Student: The target is a cytosolic protein from Bacillus: MTLGQKFKRFMSNHTETSDEHPVSELKSHYYKSTNAQVFQALEAMLSGHASYQVTSVSAERGEISANISMPKKAFLVATVISIRPFETAVDFNVTTETALPTDFGYSEKTVFSLYDELDKQLPRIDRS
The starting nanobody is: EVQLVESGGGLVQAGGSLRLSCVASGIILEEHNIAWYRQPPGNERDWVATIYRTRIWYADSVKGRFTVSRDNAKNTLYLQMNSLEPEDTATYYCWDGNGNIWGQGTLVTVSS

Modelled complex:
Amino acid sequence: MTLGQKFKRFMSNHTETSDEHPVSELKSHYYKSTNAQVFQALEAMLSGHASYQVTSVSAERGEISANISMPKKAFLVATVISIRPFETAVDFNVTTETALPTDFGYSEKTVFSLYDELDKQLPRIDRS
Amino acid sequence: EVQLVESGGGLVQAGGSLRLSCVASGIILEEHNIAWYRQPPGNERDWVATIYRTRIWYADSVKGRFTVSRDNAKNTLYLQMNSLEPEDTATYYCWDGNGNIWGQGTLVTVSS
Repeated sequence: MTLGQKFKRFMSNHTETSDEHPVSELKSHYYKSTNAQVFQALEAMLSGHASYQVTSVSAERGEISANISMPKKAFLVATVISIRPFETAVDFNVTTETALPTDFGYSEKTVFSLYDELDKQLPRIDRS
Repeated sequence: EVQLVESGGGLVQAGGSLRLSCVASGIILEEHNIAWYRQPPGNERDWVATIYRTRIWYADSVKGRFTVSRDNAKNTLYLQMNSLEPEDTATYYCWDGNGNIWGQGTLVTVSS
């Protein structure tokens, strides 16, 4: 990870996962599960969390969005991508509602927590 | 109702090229995970490639020879197959990963 990438990561109110993310924990997670299984687990996880309010569910597009009310207001989009019938990726995009150019790592920690919880429920596979 | 219809299969000599089409109805291809699979005679279906929006994944066996593209205006997925080998002989299927829907397939035969 370059020095410029480290600075941008710290000076951000937004965290988005991807296959090419320079931080290994923010690379997309893959599960040996069907699209429906992953989507159901995500929806249940987000709907069961007291600080989250699901705002949109689109199984057709593979997207779930939610507002996060505590400890800081943020907006979350989860995306479910079927590569093969039993190989499904999940990506998260979290944006903190702040006027500051940084959220002091809040959106990043939120993504870590979401992936940690999802990894406990679904059979994670390593894809590199 | 979702339907996927493949076409463009046929007989081609080794080293040749062929372009397959998958026309979709009932879904918008750009919004779905769509894939090409192939089933060689007497064998299981093998994954070929997947497209989702602007991201494309290829099986190692076809990288550099096959190219996936999508025409959103025609709601059509393409598979451009170059440098074809007899081992590419198979029935090729289009798959909608979101709905788990398969097309009926189009046969490609590569002769030596």

Tutor: Every structure and binding outcome here is computed, not measured.

Student: Numbering sequentially along each chain, the first step changes the binder's CDR1 and CDR2 with Asn33→Thr + Trp57→Phe. If I drop it, do I miss a better binder?

Tutor: The starting design has no reliable pose, so what those residues touch is unknown. You can drop it, as predicted binding declines. The branched threonine and smaller ring have no dependable contacts to explain why. The start remains the working design.

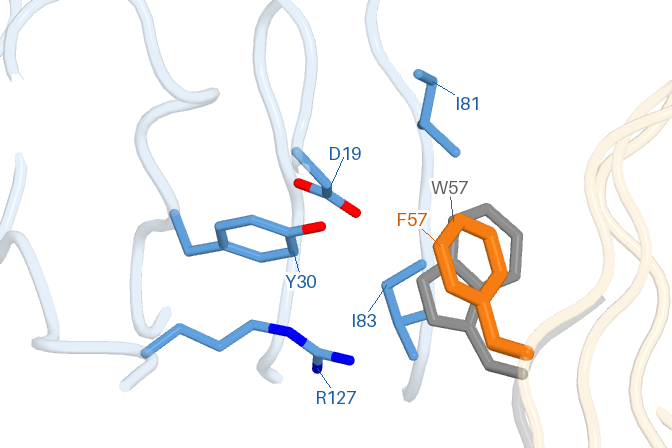
Binder Trp57→Phe, old side chain gray and new orange, with target Tyr30, Ile81 and Ile83 in blue. The close-ups each come from a single predicted structure, whose polar contacts are dashed; a bond that most other predictions lack is treated as absent in the text.

Student: Would Tyr52→Leu + Asn98→Tyr disrupt binding?

Tutor: Yes, modelled binding suffers. CDR2 loses an aromatic ring and CDR3 gains one, but the pose stays uncertain, and neither change is kept.

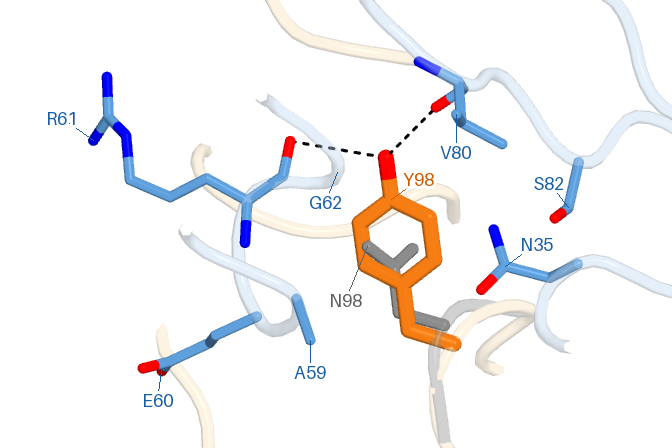
Binder Asn98→Tyr with target Ala59, Glu60 and Arg61.

Student: Is Arg53→Thr + Arg55→Phe an improvement over the working design?

Tutor: No, it's a predicted setback. CDR2 gives up two positive charges, which might matter if it faces acidic target residues.

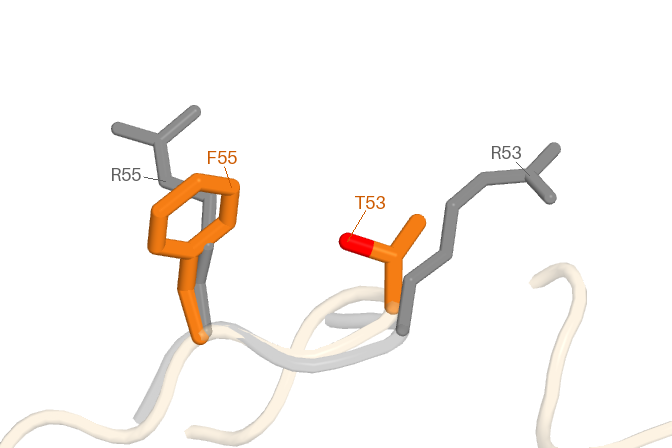
Binder Arg53→Thr + Arg55→Phe, with the old binder laid onto the new pose and no target residue near enough to draw.

Student: Would skipping His32→Glu + Thr50→Leu cost me a better binder?

Tutor: No, binding is expected to weaken. CDR1 gains a negative charge, and CDR2 trades a small hydroxyl-bearing side chain for a bulkier hydrocarbon. Either could be responsible.

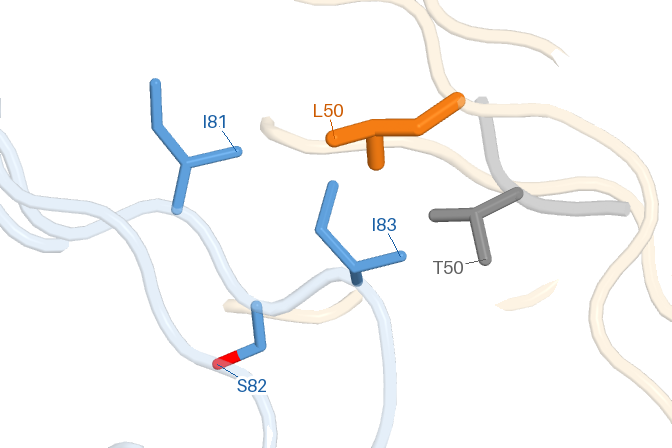
Binder Thr50→Leu with target Ile81, Ser82 and Ile83.

Student: Does Trp57→Ile + Gly97→Glu interfere with binding?

Tutor: In the prediction, yes. Isoleucine lacks tryptophan's broad ring and hydrogen-bond donor, while glutamate adds charge and restricts the CDR3 backbone. No settled pose shows which matters.

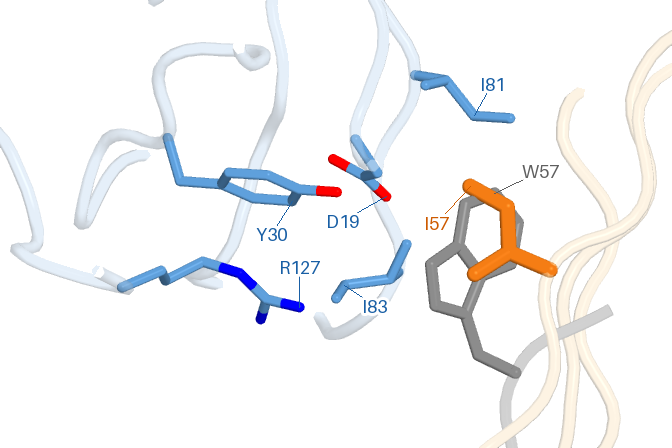
Binder Trp57→Ile with target Tyr30, Ile81 and Ile83.

Student: Does Thr50→Val + Arg53→Ile, both in CDR2, beat the working design?

Tutor: No, computed binding is worse. Valine keeps threonine's shape without its hydroxyl, and isoleucine removes a charge, so perhaps this loop needs its polar groups.

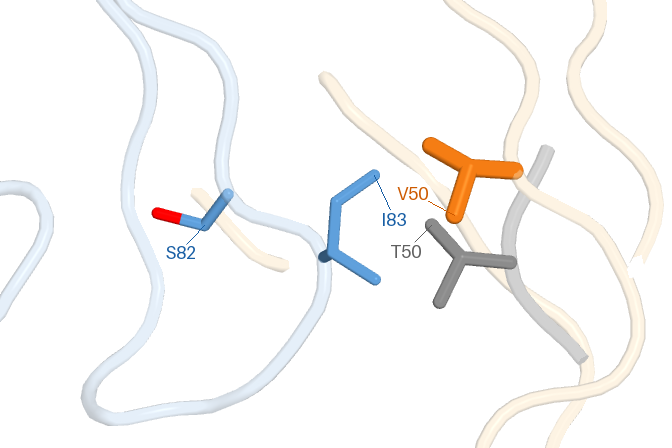
Binder Thr50→Val with target Ser82 and Ile83.

Student: Suppose I drop Glu31→Asp + Tyr52→Phe. Am I missing a better binder?

Tutor: No, predicted binding falls. The changes are conservative, shortening a CDR1 acid and removing a CDR2 hydroxyl, and there are no trustworthy contacts to account for the loss.

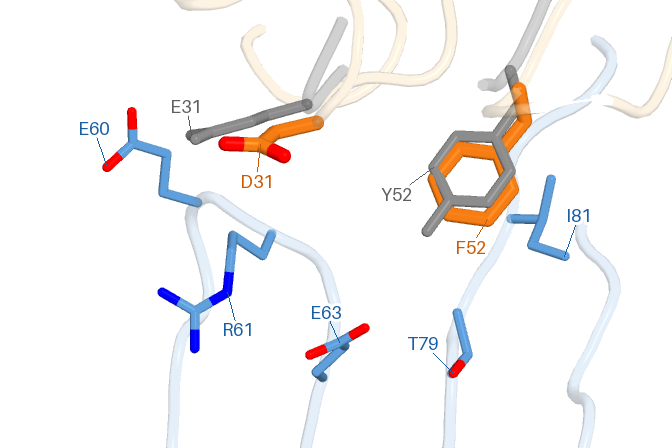
Binder Glu31→Asp + Tyr52→Phe with target Glu60, Arg61, Glu63, Thr79 and Ile81.

Student: Would Tyr52→Leu + Arg55→Lys harm binding?

Tutor: Yes, it's expected to. Lysine preserves the positive charge, so the missing aromatic ring or arginine's forked hydrogen-bonding tip may be the cause.

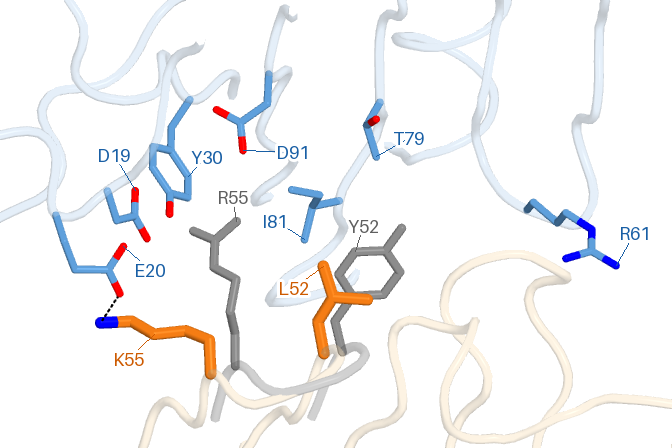
Binder Tyr52→Leu + Arg55→Lys with target Asp19, Tyr30, Thr79, Ile81 and Asp91.

Student: Is Arg55→Gln + Gly97→Ser an advance on the working design?

Tutor: No, modelled binding slips. Glutamine can hydrogen-bond but cannot form a salt bridge, and serine reduces CDR3's flexibility. Their effects can't be separated.

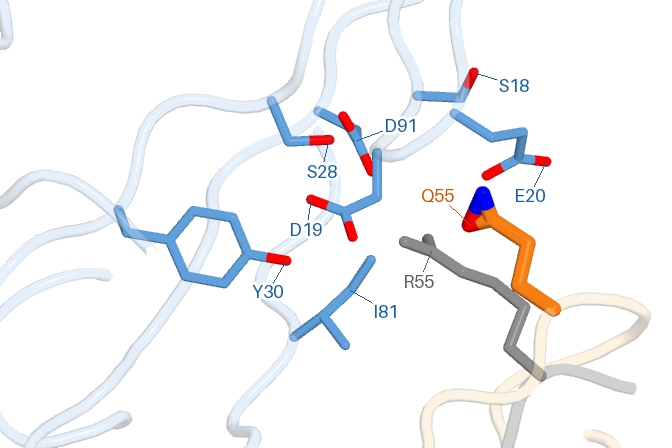
Binder Arg55→Gln with target Asp19, Tyr30 and Asp91.

Student: If I leave out Thr50→Val + Arg53→Leu, do I lose a better binder?

Tutor: No, it's predicted to bind worse. Alongside Val50, both leucine and isoleucine at position 53 lose, suggesting that the trouble lies in lost polarity more than in branching.

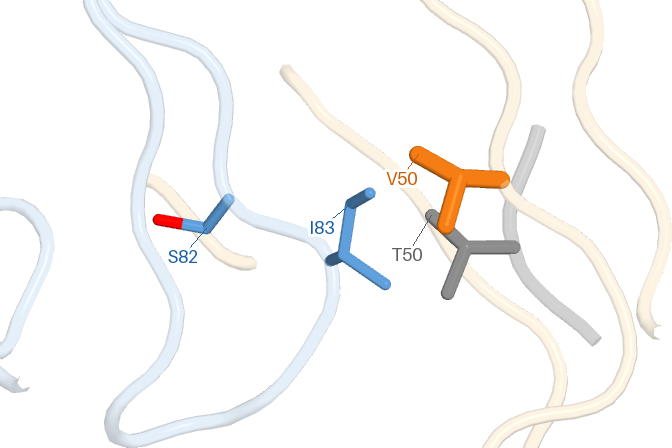
Binder Thr50→Val with target Ser82 and Ile83.

Student: Would Arg53→Lys + Arg55→Asn disturb binding?

Tutor: Yes, computed binding weakens. Both CDR2 positions stay polar and one stays charged, so polarity alone seems a poor substitute for the arginine pair.

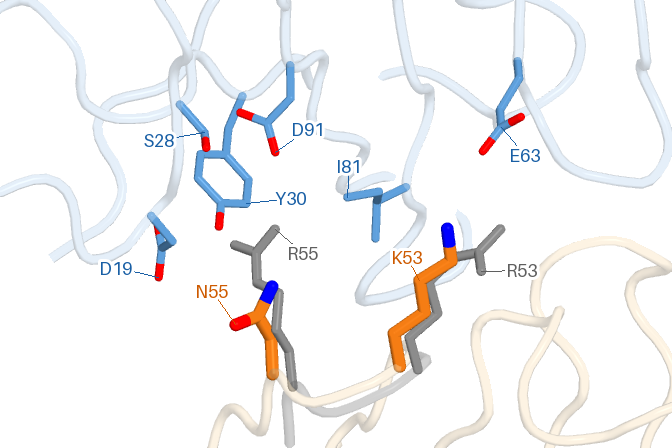
Binder Arg53→Lys + Arg55→Asn with target Asp19, Tyr30, Glu63 and Asp91.

Student: Does Tyr52→Thr + Gly97→Glu improve on the working design?

Tutor: No, the prediction puts it behind. Glu97 now appears in two losing pairs, but each also removes a CDR2 aromatic ring, so the acid can't be singled out.

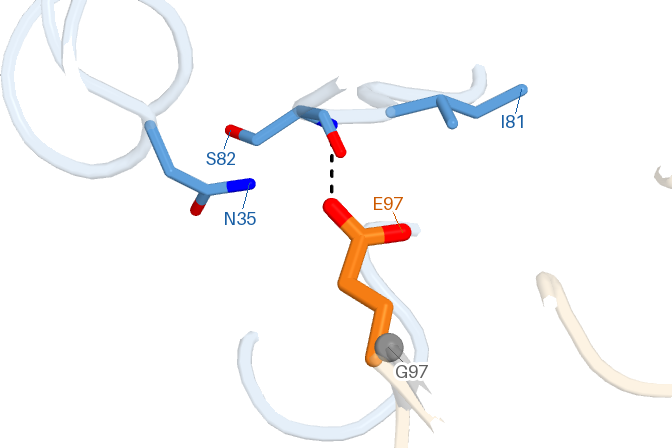
Binder Gly97→Glu with target Asn35, Ile81 and Ser82, the old binder laid onto the new pose.

Student: Would passing over Arg55→Lys + Asn98→Ser mean missing a better binder?

Tutor: No, expected binding declines. Lysine may be an imperfect stand-in for arginine, or serine may be too short to replace the CDR3 amide.

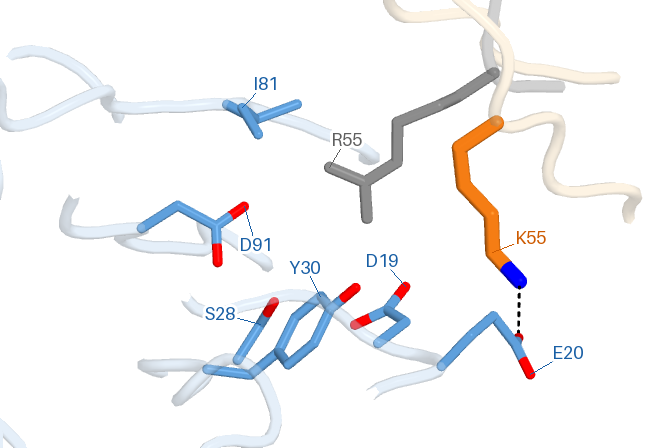
Binder Arg55→Lys with target Asp19, Tyr30 and Asp91.

Student: Does Glu31→Tyr + Arg55→Tyr disrupt binding?

Tutor: Yes, in the model it does. Aromatic rings replace charges in CDR1 and CDR2 without producing a definite pose, so the cause is unclear.

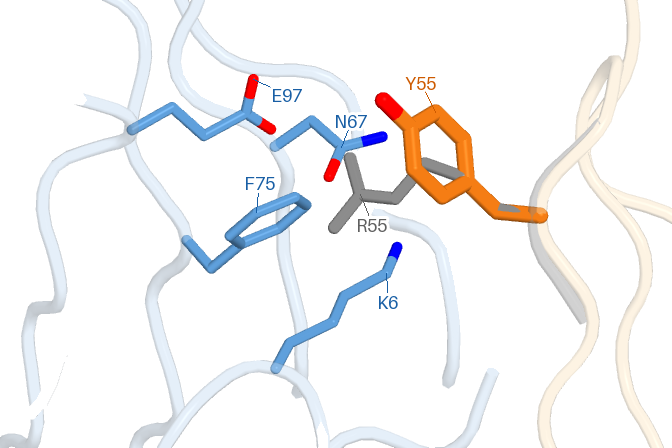
Binder Arg55→Tyr with target Lys6, Asn67, Phe75 and Glu97, the old binder laid onto the new pose.

Student: Is Tyr52→Thr + Trp57→Phe better than the working design?

Tutor: No, it's predicted to be weaker. Both CDR2 side chains shrink, possibly leaving less surface to bury. The working design is still the starting sequence.

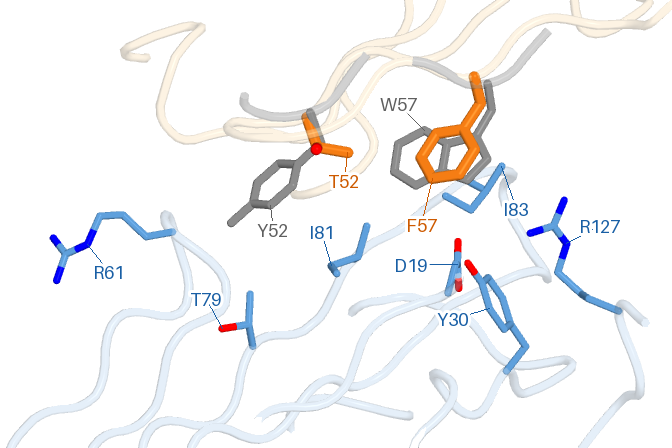
Binder Tyr52→Thr + Trp57→Phe with target Tyr30, Thr79, Ile81 and Ile83.

Student: If I drop Tyr52→Phe + Gly97→Leu, do I miss a better binder?

Tutor: Yes, keep it. Predicted binding is far better, and it becomes the working design. Where the old residues had no assignable partners, Phe52 in CDR2 rests against target Thr79 and Ile81, and Leu97 in CDR3 lies against target Ser82 and Arg84.

Phenylalanine plausibly suits the nonpolar surfaces of threonine and isoleucine, while leucine offers packing that glycine cannot. But Phe52 loses when paired with Asp31, and Leu97 never appears alone, so the credit belongs to the pair.

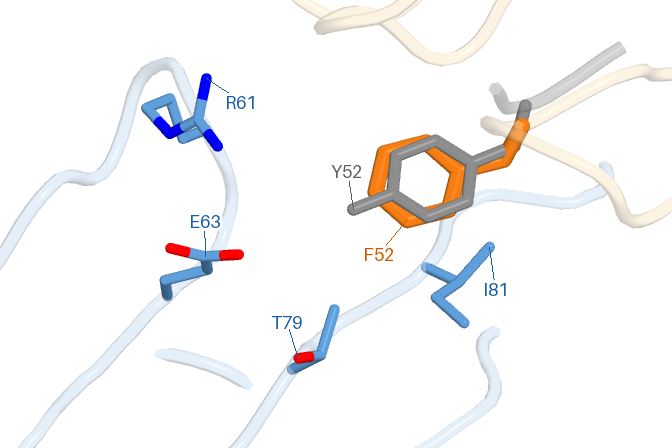
Binder Tyr52→Phe with target Arg61, Glu63, Thr79 and Ile81.

Student: Would Leu97→Arg + Gly99→Tyr, both in CDR3, disrupt binding?

Tutor: Beforehand, Leu97 touches target Ser82 and Arg84, and Gly99 has no consistent partner. The answer is no: predicted binding improves, and both changes are kept.

Arg97 still touches target Ser82 and, though it gives up the contact with target Arg84, it hydrogen-bonds to the backbone of target Ala59 and Glu60. Tyr99 settles against that same Glu60, as does binder Asn98. Elsewhere, binder Trp47 gains a hydrogen bond to the backbone of target Ile83, while binder Trp95 loses contact with target Pro85.

Arginine's reach and hydrogen-bond donors probably suit the backbone carbonyls of the target loop, and tyrosine adds a broad surface beside it. Together these may outweigh the lost packing, though neither change is isolated.

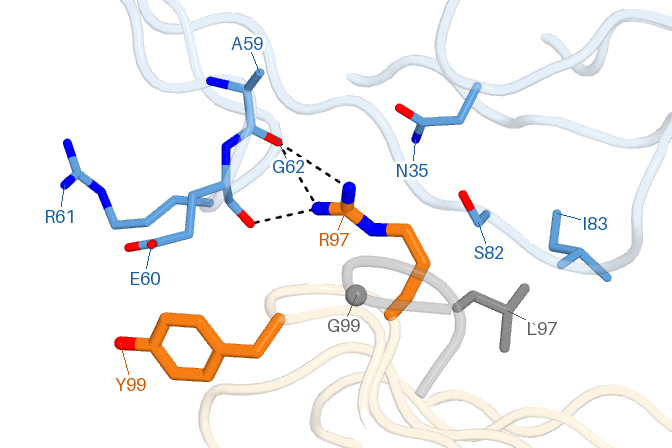
Binder Leu97→Arg + Gly99→Tyr with target Ala59, Glu60, Ser82 and Ile83.

Student: Which design is best overall?

Tutor: The one carrying Tyr52→Phe + Gly97→Arg + Gly99→Tyr relative to the start. It has a confidently modelled interface and is predicted to bind far better than the starting nanobody: EVQLVESGGGLVQAGGSLRLSCVASGIILEEHNIAWYRQPPGNERDWVATIFRTRIWYADSVKGRFTVSRDNAKNTLYLQMNSLEPEDTATYYCWDRNYNIWGQGTLVTVSS

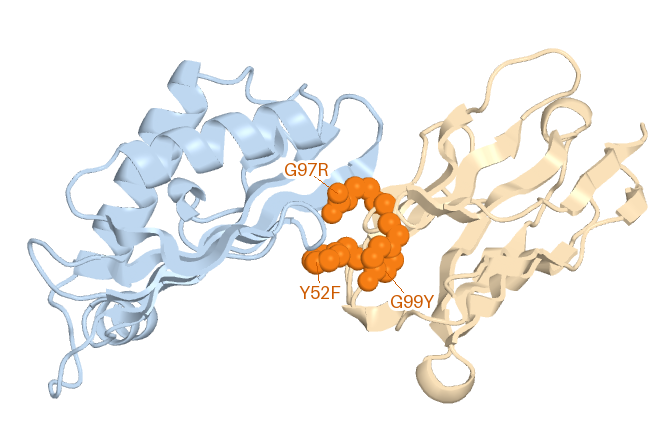
The final complex, with the target pale blue, the binder pale orange and side chains that differ from the start as orange spheres.

Student: So what does this target want from a binder?

Tutor: The predictions favor aromatic packing and backbone hydrogen bonds along the target strand from Thr79 to Arg84. Binder Phe52 covers target Thr79 and Ile81. Binder Trp57 lies against target Tyr30, Ile81 and Ile83, and hydrogen-bonds to that tyrosine. Binder Asn33 bonds to the backbone of target Ser82, while binder Thr50 and the framework's Trp47 bond to that of target Ile83.

Around this strand, they favor arginines facing acids. Binder Arg53 forms a salt bridge with target Glu63, and binder Arg55 pairs with target Asp19 and Asp91 while hydrogen-bonding to target Tyr30. At the target's Ala59 and Glu60 loop, they favor a long donor, an amide and an aromatic ring, supplied by binder Arg97, Asn98 and Tyr99.

They disfavor replacing the binder's Arg53 or Arg55, shrinking Trp57, removing the ring at position 52 or making Thr50 nonpolar. Every step pairs two changes, so each of those cautions is an inference, consistent with the final modelled contacts.